Designing a minibinder for the flagellar chaperone FliS

The target was FliS from Chryseomicrobium aureum, a flagellar export chaperone of the family that binds flagellin before its secretion.

Target sequence: MYNASQIYQTNAVQTASPQELSLMLYNGCLKFIKLASRALEEKNIEQKHIHLVKAQAIITQFRITLDMDIPISKDLDALYMFINEKLIEANTTNNQETLALAEDLVRELRDTWKTMMTGTVTV

The site lay on helices, in one stretch running from target Pro18 to Phe32 and another from Lys54 to Thr65. It combined nonpolar side chains, among them Leu21, Met24, Leu25, Ile58 and Ile64, with polar ones such as Lys31, Lys54 and Gln61.

Starting binder, a helical chain of 86 residues: SDEANKKFLKFLKKYLEESDDEDAEVKLAVVVMMVLLMGVSADQIKEVFGLSDDKFKELLDNIDDDEFFDFIEDFQEMVEEYKEAQ

Backbone model:
């Protein structure tokens, strides 16, 4: 039998659960990093900047949402800080290798998050 | 806490109402999605923003990905202003 809390949770979770929102944010961050990489190849510095600012904003949002009372959050915050540092460095220096490092880290976070969403812990 | 979450939500509501912005519906959807991600309960969100279950679902279902990402920085500005007001 459903109660009001279960009904609300089911509706919100199925349409836009916190886990699905996180996955959407990771995919958006990867999209903007890939667009920035393409803009760099085309020497379009303005579009590269626009995309990297959006990627950085997404990483900043993940830092804002962290519950720092959870021990793993300190490690995640440090990783997000490092990713943002690399995005800023890539934006300033136009360095593709620095951007690729940031992309790889975000992809690993997205893939880990996706695994956690299925309720399957794969080590 | 529930009290802290309610205070935060009331700030965001006031911020959105005072912003004479033609993108208000999209900004509301972004705010709702972001505070859900931060762990605020759907019940509190609907209560403070005065949202029916149908409207709440509509906001979450209908946002375009590009529109969503355009307004993330606006949400972060709201959060920073809240922190400064504390």
């Amino acid at each position: 039998m459903y109660n009001a809390s279960q009904i609300y949770q089911t509706n919100a979770v199925q349409t836009a659960s916190p886990q699905e929102l996180s996955l959407m944010l990771y995919n958006g961050c990867l999209k903007f990093i890939k667009l920035a990489s393409r803009a760099l190849e085309e020497k379009n510095i303005e579009q590269k900047h626009i995309h990297l600012v959006k990627a950085q904003a997404i990483i900043t949002q993940f830092r804002i949402t962290l519950d720092m009372d959870i021990p793993i959050s300190k490690d995640l915050d440090a990783l997000y800080m490092f990713i943002n540092e690399k995005l800023i460095e890539a934006n300033t220096t136009n360095n593709q290798e620095t951007l690729a490092l940031a992309e790889d880290l975000v992809r690993e976070l997205r893939d880990t998050w996706k695994t956690m969403m299925t309720g399957t812990v794969t080590v | 806490s529930d009290e802290a979450n309610k205070k935060f939500l009331k700030f965001l509501k006031k911020y959105l109402e005072e912003s004479d912005d033609e993108d208000a519906e999209v900004k509301l959807a972004v705010v709702v999605m972001m505070v859900l991600l931060m762990g605020v309960s759907a019940d509190q969100i609907k209560e403070v923003f005065g949202l029916s279950d149908d409207k709440f679902k509509e906001l979450l279902d209908n946002i375009d990905d590009d529109e969503f990402f355009d307004f993330i920085e606006d949400f972060q500005e709201m959060v920073e202003e809240y922190k400064e007001a504390q």

All structures and effects on binding described here were computed, and none was measured. The starting design, which could not be placed on FliS with confidence, served as the first lead. Each mutant carried one edit to the binder and was compared with the current lead.

1. Asp53Phe seemed to hurt predicted binding. The edit replaced a small acid in the binder's fourth helix with an aromatic ring. Such a ring can pay its way when it is buried against a partner, but the binder had no reliable placement with either residue, so the loss could not be traced to a contact.

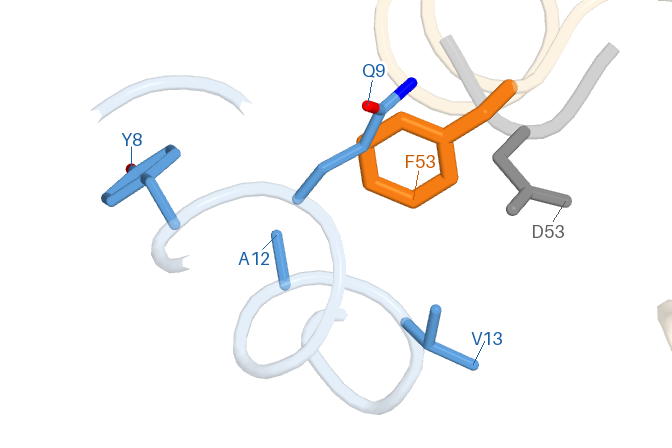
Asp53Phe with target Tyr8, Gln9, Ala12 and Val13, showing the old side chain in gray, the new one in orange and target residues in blue. The close-ups each come from a single predicted structure, whose polar contacts are dashed; only those that persist from model to model count as bonds in the text.

2. The predicted outcome of Leu37Phe for engagement of the target was essentially no change. Unlike the lead, this mutant could be placed, and its new ring in the second helix lay against target Leu21, Ser22, Leu25, Gln61, Phe62 and Thr65. That partly nonpolar surface apparently had room for phenylalanine, but the contacts brought no clear advantage, and leucine was kept.

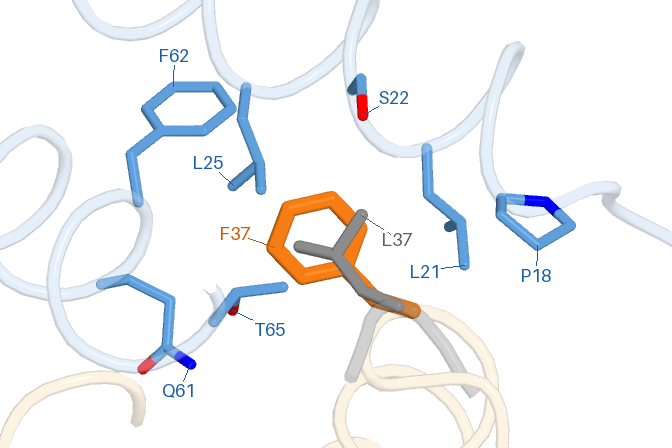
Leu37Phe with target Pro18, Leu21, Ser22, Leu25, Gln61, Phe62 and Thr65.

3. Phe69Ser left the design a weaker binder in the prediction. A large hydrophobic side chain in the fifth helix gave way to a small polar one. Neither version had a dependable pose, so it could only be inferred that the ring offered useful surface for packing, either against FliS or within the binder.

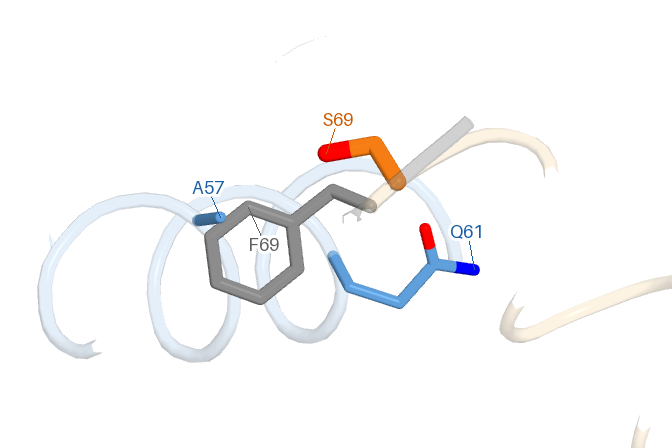
Phe69Ser with target Ala57 and Gln61, the old binder superimposed on the new pose.

4. The sequence containing Gln76Arg was predicted to bind the target more loosely. The edit exchanged a neutral amide in the fifth helix for a longer, positively charged group that donates hydrogen bonds but does not accept them. With the placement uncertain both before and after, no particular contact accounted for the result.

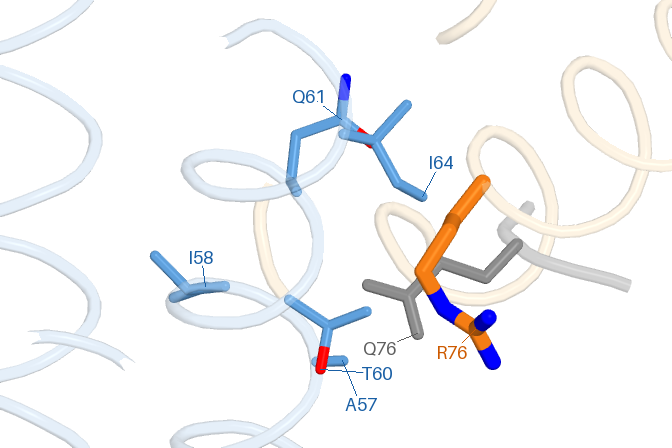
Gln76Arg with target Ala57, Ile58, Thr60, Gln61 and Ile64.

5. The modelled interface after Asp61Met was plausibly as stable as before. The mutant could be placed, but its methionine, in the binder's fourth helix, made no lasting contact with FliS. The added nonpolar surface presumably had nothing on the target to cover, and the edit was not adopted.

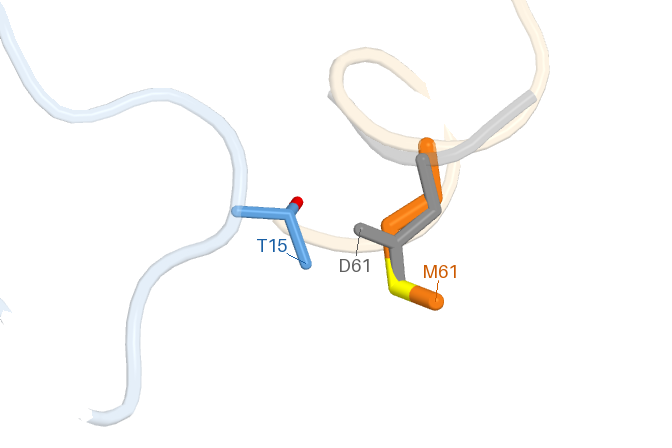
Asp61Met with target Thr15.

6. Phe75Met appeared to harm predicted binding. This fifth-helix position stayed hydrophobic, but a flat, rigid ring became a slender, flexible chain. The binder's position remained unresolved, leaving no contacts to compare. Shape or bulk may have mattered here beyond hydrophobicity alone.

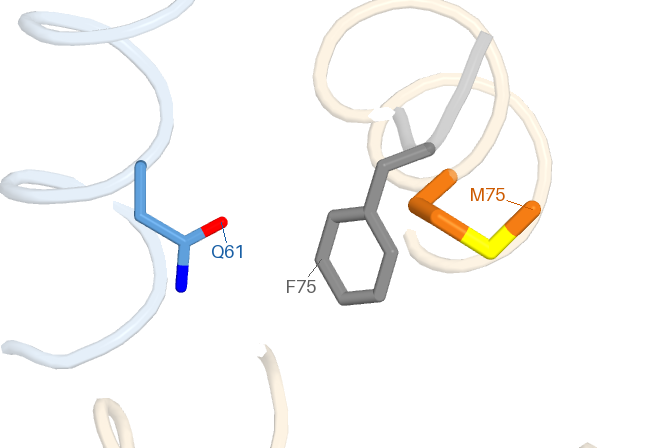
Phe75Met with target Gln61.

7. For computed engagement of the target, Phe68Tyr made little difference. The edit added a hydroxyl to another ring of the fifth helix. The mutant had a pose where the lead had none, but the tyrosine did not touch FliS consistently, and there was no sign of a target partner for its hydroxyl. Phenylalanine stayed.

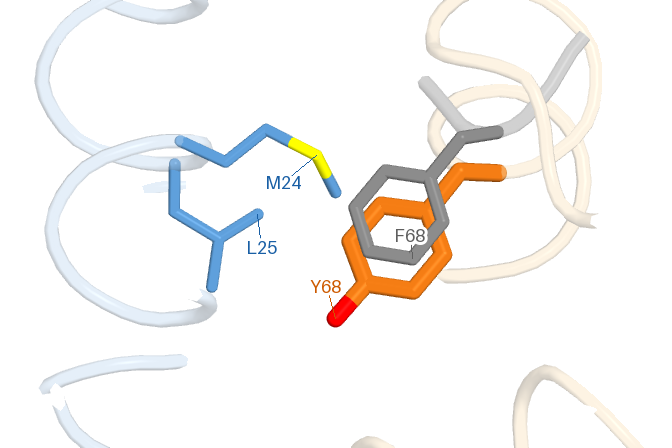
Phe68Tyr with target Met24 and Leu25.

8. Leu36Trp made the design a weaker predicted binder. Tryptophan needs much more room than leucine and may have been hard to accommodate at this point in the second helix. That remained conjecture, since neither sequence settled into a trustworthy arrangement with FliS.

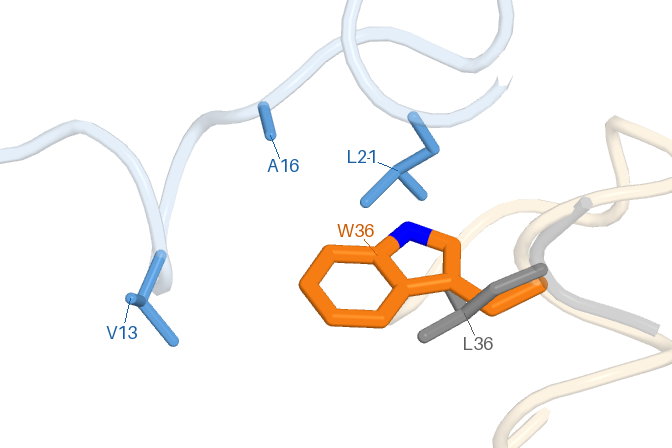
Leu36Trp with target Val13, Ala16 and Leu21, the old binder superimposed on the new pose.

9. The sequence carrying Met33Trp was expected to hold the target more loosely. A pliable side chain, also in the second helix, became a broad, stiff one less able to adapt to its neighbours. Again there was no reliable pose to show the cause, and the starting design remained the current lead.

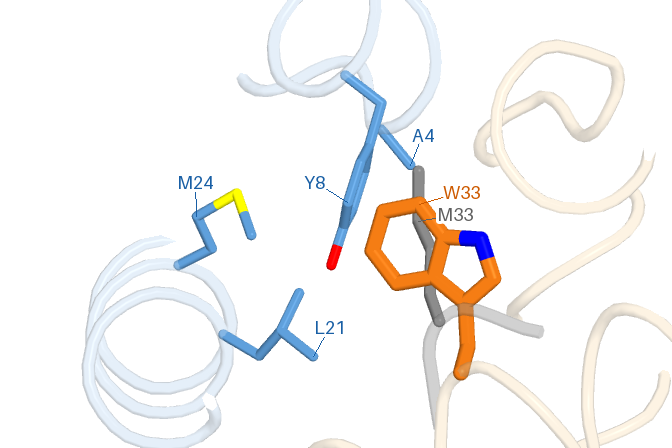
Met33Trp with target Ala4, Tyr8, Leu21 and Met24.

10. After Met34Leu, the predicted interface was plausibly far more stable. The previously unplaced binder now had a defined pose, with the new leucine in its second helix resting against target Gln61. Leucine is close to methionine in size, but it is branched, has fewer rotatable bonds and favours helices. It may have steadied the binder's surface while covering the nonpolar stem of the glutamine, since that contact alone seemed too modest for so large a gain. This mutant became the current lead.

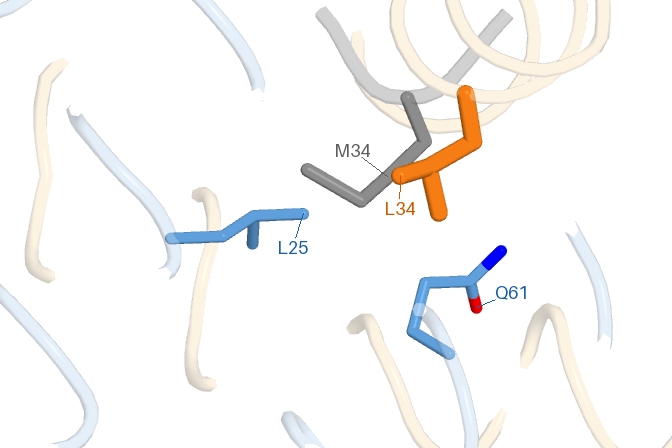
Met34Leu with target Leu25 and Gln61.

11. Asp64Glu seemed not to matter for predicted binding. The edit lengthened an acidic side chain in a binder loop by one methylene group. The pose shifted, but neither acid kept in contact with FliS, so the extra reach apparently found no use. Aspartate was retained.

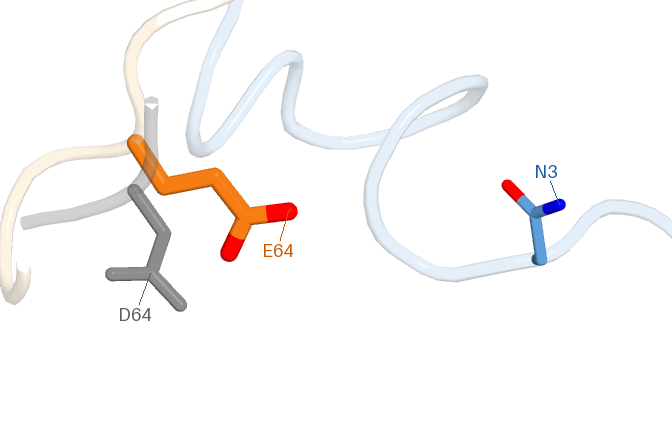
Asp64Glu with target Asn3.

12. The outcome of Phe56Asn for modelled engagement of FliS was no appreciable change. Replacing a ring with a small amide was chemically drastic, yet this fourth-helix position made no sustained target contact in either form. Its distance from the working interface probably explained the tolerance, and the current lead stood.

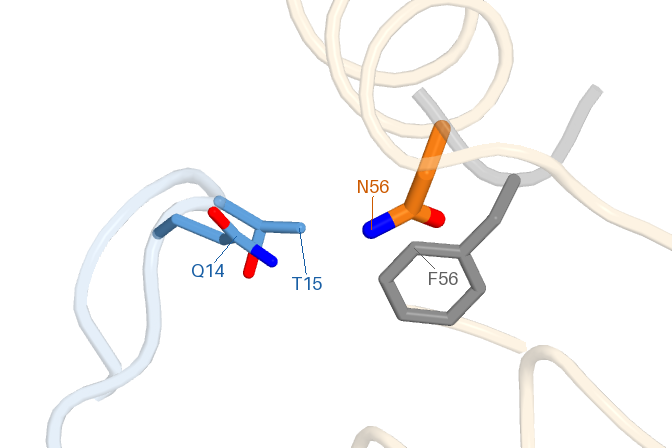
Phe56Asn with target Gln14 and Thr15.

13. Asp65Glu left the design a stronger binder by prediction. Both acids, at the start of the fifth helix, lay against target Met24, and the pose shifted with the edit. Glutamate kept the charge while adding a methylene group that could have fitted better against the methionine, and it is generally the better helix former. Because the contact partner did not change, these explanations remained inferences. The mutant, which also carried Leu34, became the current lead.

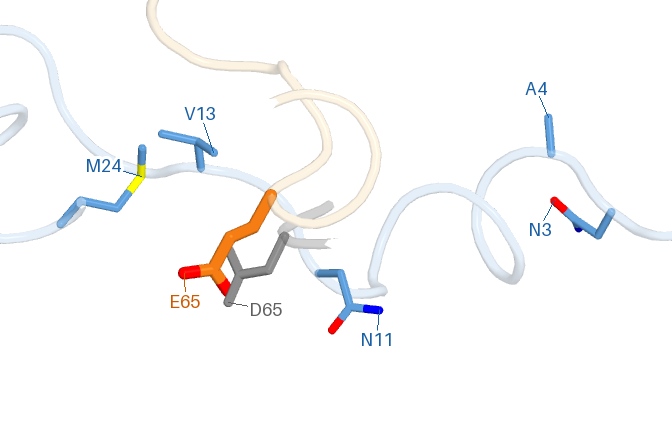
Asp65Glu with target Asn3, Ala4, Asn11, Val13 and Met24.

14. The sequence containing Ala4Glu bound the target with about the same computed tightness. The position lay in the binder's first helix, clear of FliS before and after the edit. The added charge had no target partner to attract or repel at close range, and it was not carried forward.

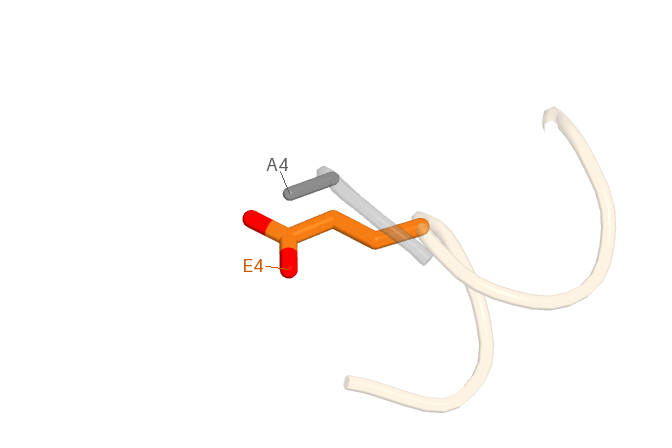
Ala4Glu, with no target residue near enough to be drawn.

15. The modelled interface after Glu73Asp was plausibly far less stable. In the current lead, Glu73 of the fifth helix leaned on target Ala57; with aspartate, the binder as a whole lost its reliable placement. The shorter side chain may have held its charge too near the backbone or the small nonpolar alanine, although the contacts did not establish this. Unlike the edit at binder position 65, this one moved from the longer acid to the shorter.

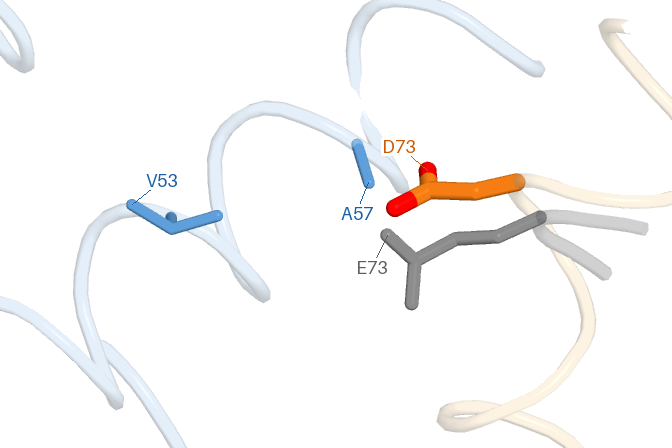
Glu73Asp with target Val53 and Ala57.

16. Met38Leu seemed to hurt predicted binding severely. Met38, in the second helix, had rested on target Ile64, whereas leucine met Thr65 instead and the pose moved. The long, unbranched methionine probably reached a hydrophobic partner that leucine could not. The same exchange that had been favoured at binder position 34 was thus costly about one helical turn away.

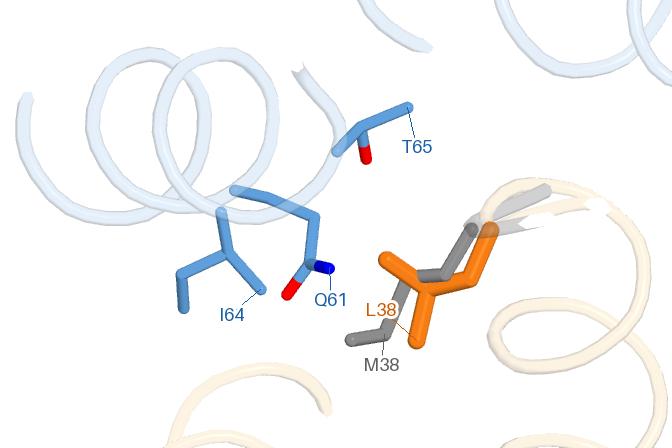
Met38Leu with target Gln61, Ile64 and Thr65.

17. The predicted outcome of Gln76Glu for engagement of the target was a large loss. Binder Gln76 had formed hydrogen bonds to the backbone of target Ala57 and to Gln61, while lying against Thr60 and Ile64. Glutamate touched Ala57 and Thr60 and hydrogen-bonded to the backbone of Gln61, but the bond to Ala57 and the contact with Ile64 were gone. A carboxylate cannot donate a hydrogen bond to a backbone carbonyl, and it is costly to shield from water. Together with the earlier arginine mutant, this suggested a need for a neutral group able both to donate and to accept.

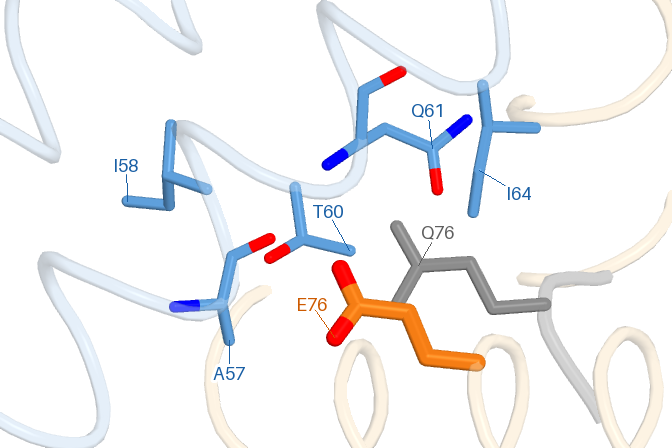
Gln76Glu with target Ala57, Ile58, Thr60, Gln61 and Ile64.

18. Met38Ala left the design a much weaker binder in the calculation. Like leucine, alanine touched target Thr65 in place of Ile64, and this time binder Gln76 lost its own contact with Ile64 as well. Since both a branched and a very small replacement fared badly, the common factor was probably the loss of methionine's reach. Met38 remained in the current lead.

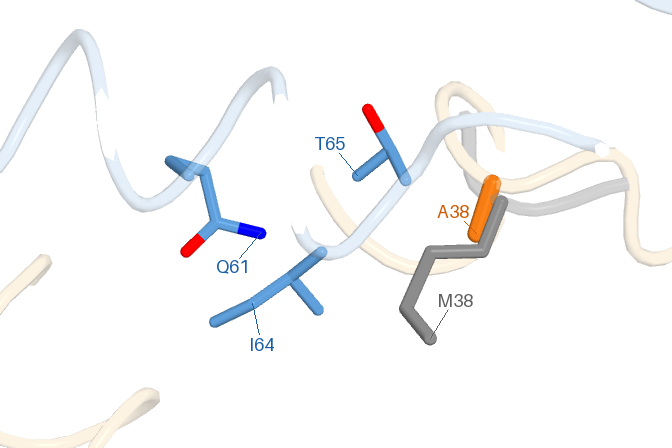
Met38Ala with target Gln61, Ile64 and Thr65.

19. The sequence containing Glu73Pro was predicted to bind the target more tightly. Proline only grazed target Ala57, against which glutamate had packed, so the contacts did not explain the gain. They also argued against blaming the aspartate result simply on lost packing. Removing the charge or altering the local shape of the fifth helix may have helped, even though proline usually disturbs helices. The edit was kept.

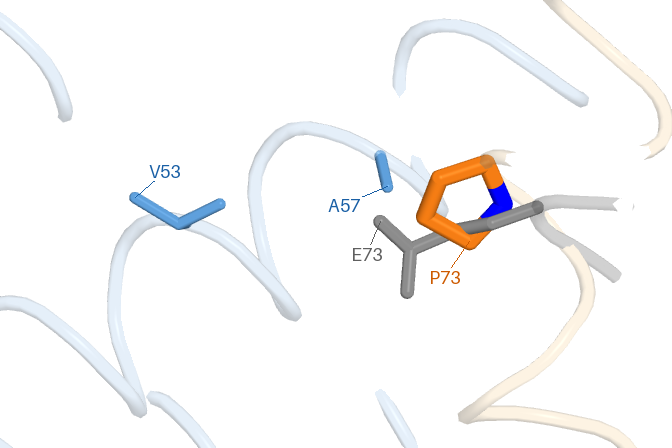
Glu73Pro with target Val53 and Ala57.

The best design overall combined Met34Leu, Asp65Glu and Glu73Pro. It had a confidently modelled interface and was predicted to bind far better than the starting design.

Final sequence: SDEANKKFLKFLKKYLEESDDEDAEVKLAVVVMLVLLMGVSADQIKEVFGLSDDKFKELLDNIDEDEFFDFIPDFQEMVEEYKEAQ

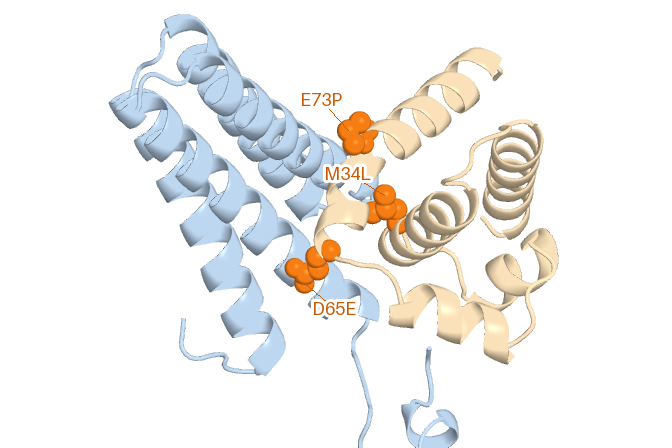
The whole final complex, with FliS in pale blue, the binder in pale orange and the side chains that differ from the start as orange spheres.

The predictions favoured a binder that met FliS with a largely hydrophobic face on its second and fifth helices. On the second helix, binder Met33 and Leu37 covered target Leu21, with Leu37 also reaching Pro18 and Thr65. Position 34 did best with leucine against target Gln61, and position 38 with a long, flexible methionine spanning target Ile64 and Thr65. On the fifth helix, the rings of binder Phe68 and Phe69 lay on target Met24 and Leu25, and Phe69 extended to Gly28, Phe32 and Ile58. Binder Ile72 met target Ala57, and binder Phe75 met target Gln61.

Among the polar positions, the predictions favoured a neutral amide at binder position 76, hydrogen-bonded to target Gln61 and the Ala57 backbone, and glutamate over aspartate at 65, beside target Met24. Binder Asp66 and Asp70 formed salt bridges with target Lys31 and Lys54 respectively, though neither was tested by an edit. Proline was preferred at 73, for reasons that remained uncertain.

The calculations weighed most heavily against shortening binder Met38, placing aspartate at 73 and placing glutamate at 76. On the less informative background of the unplaced starting design, they also disfavoured tryptophan at 33 or 36, phenylalanine at 53, arginine at 76, and giving up the rings at 69 or 75. Edits at binder positions 4, 56, 61 and 64, which had no persistent contact with FliS, offered no predicted gain.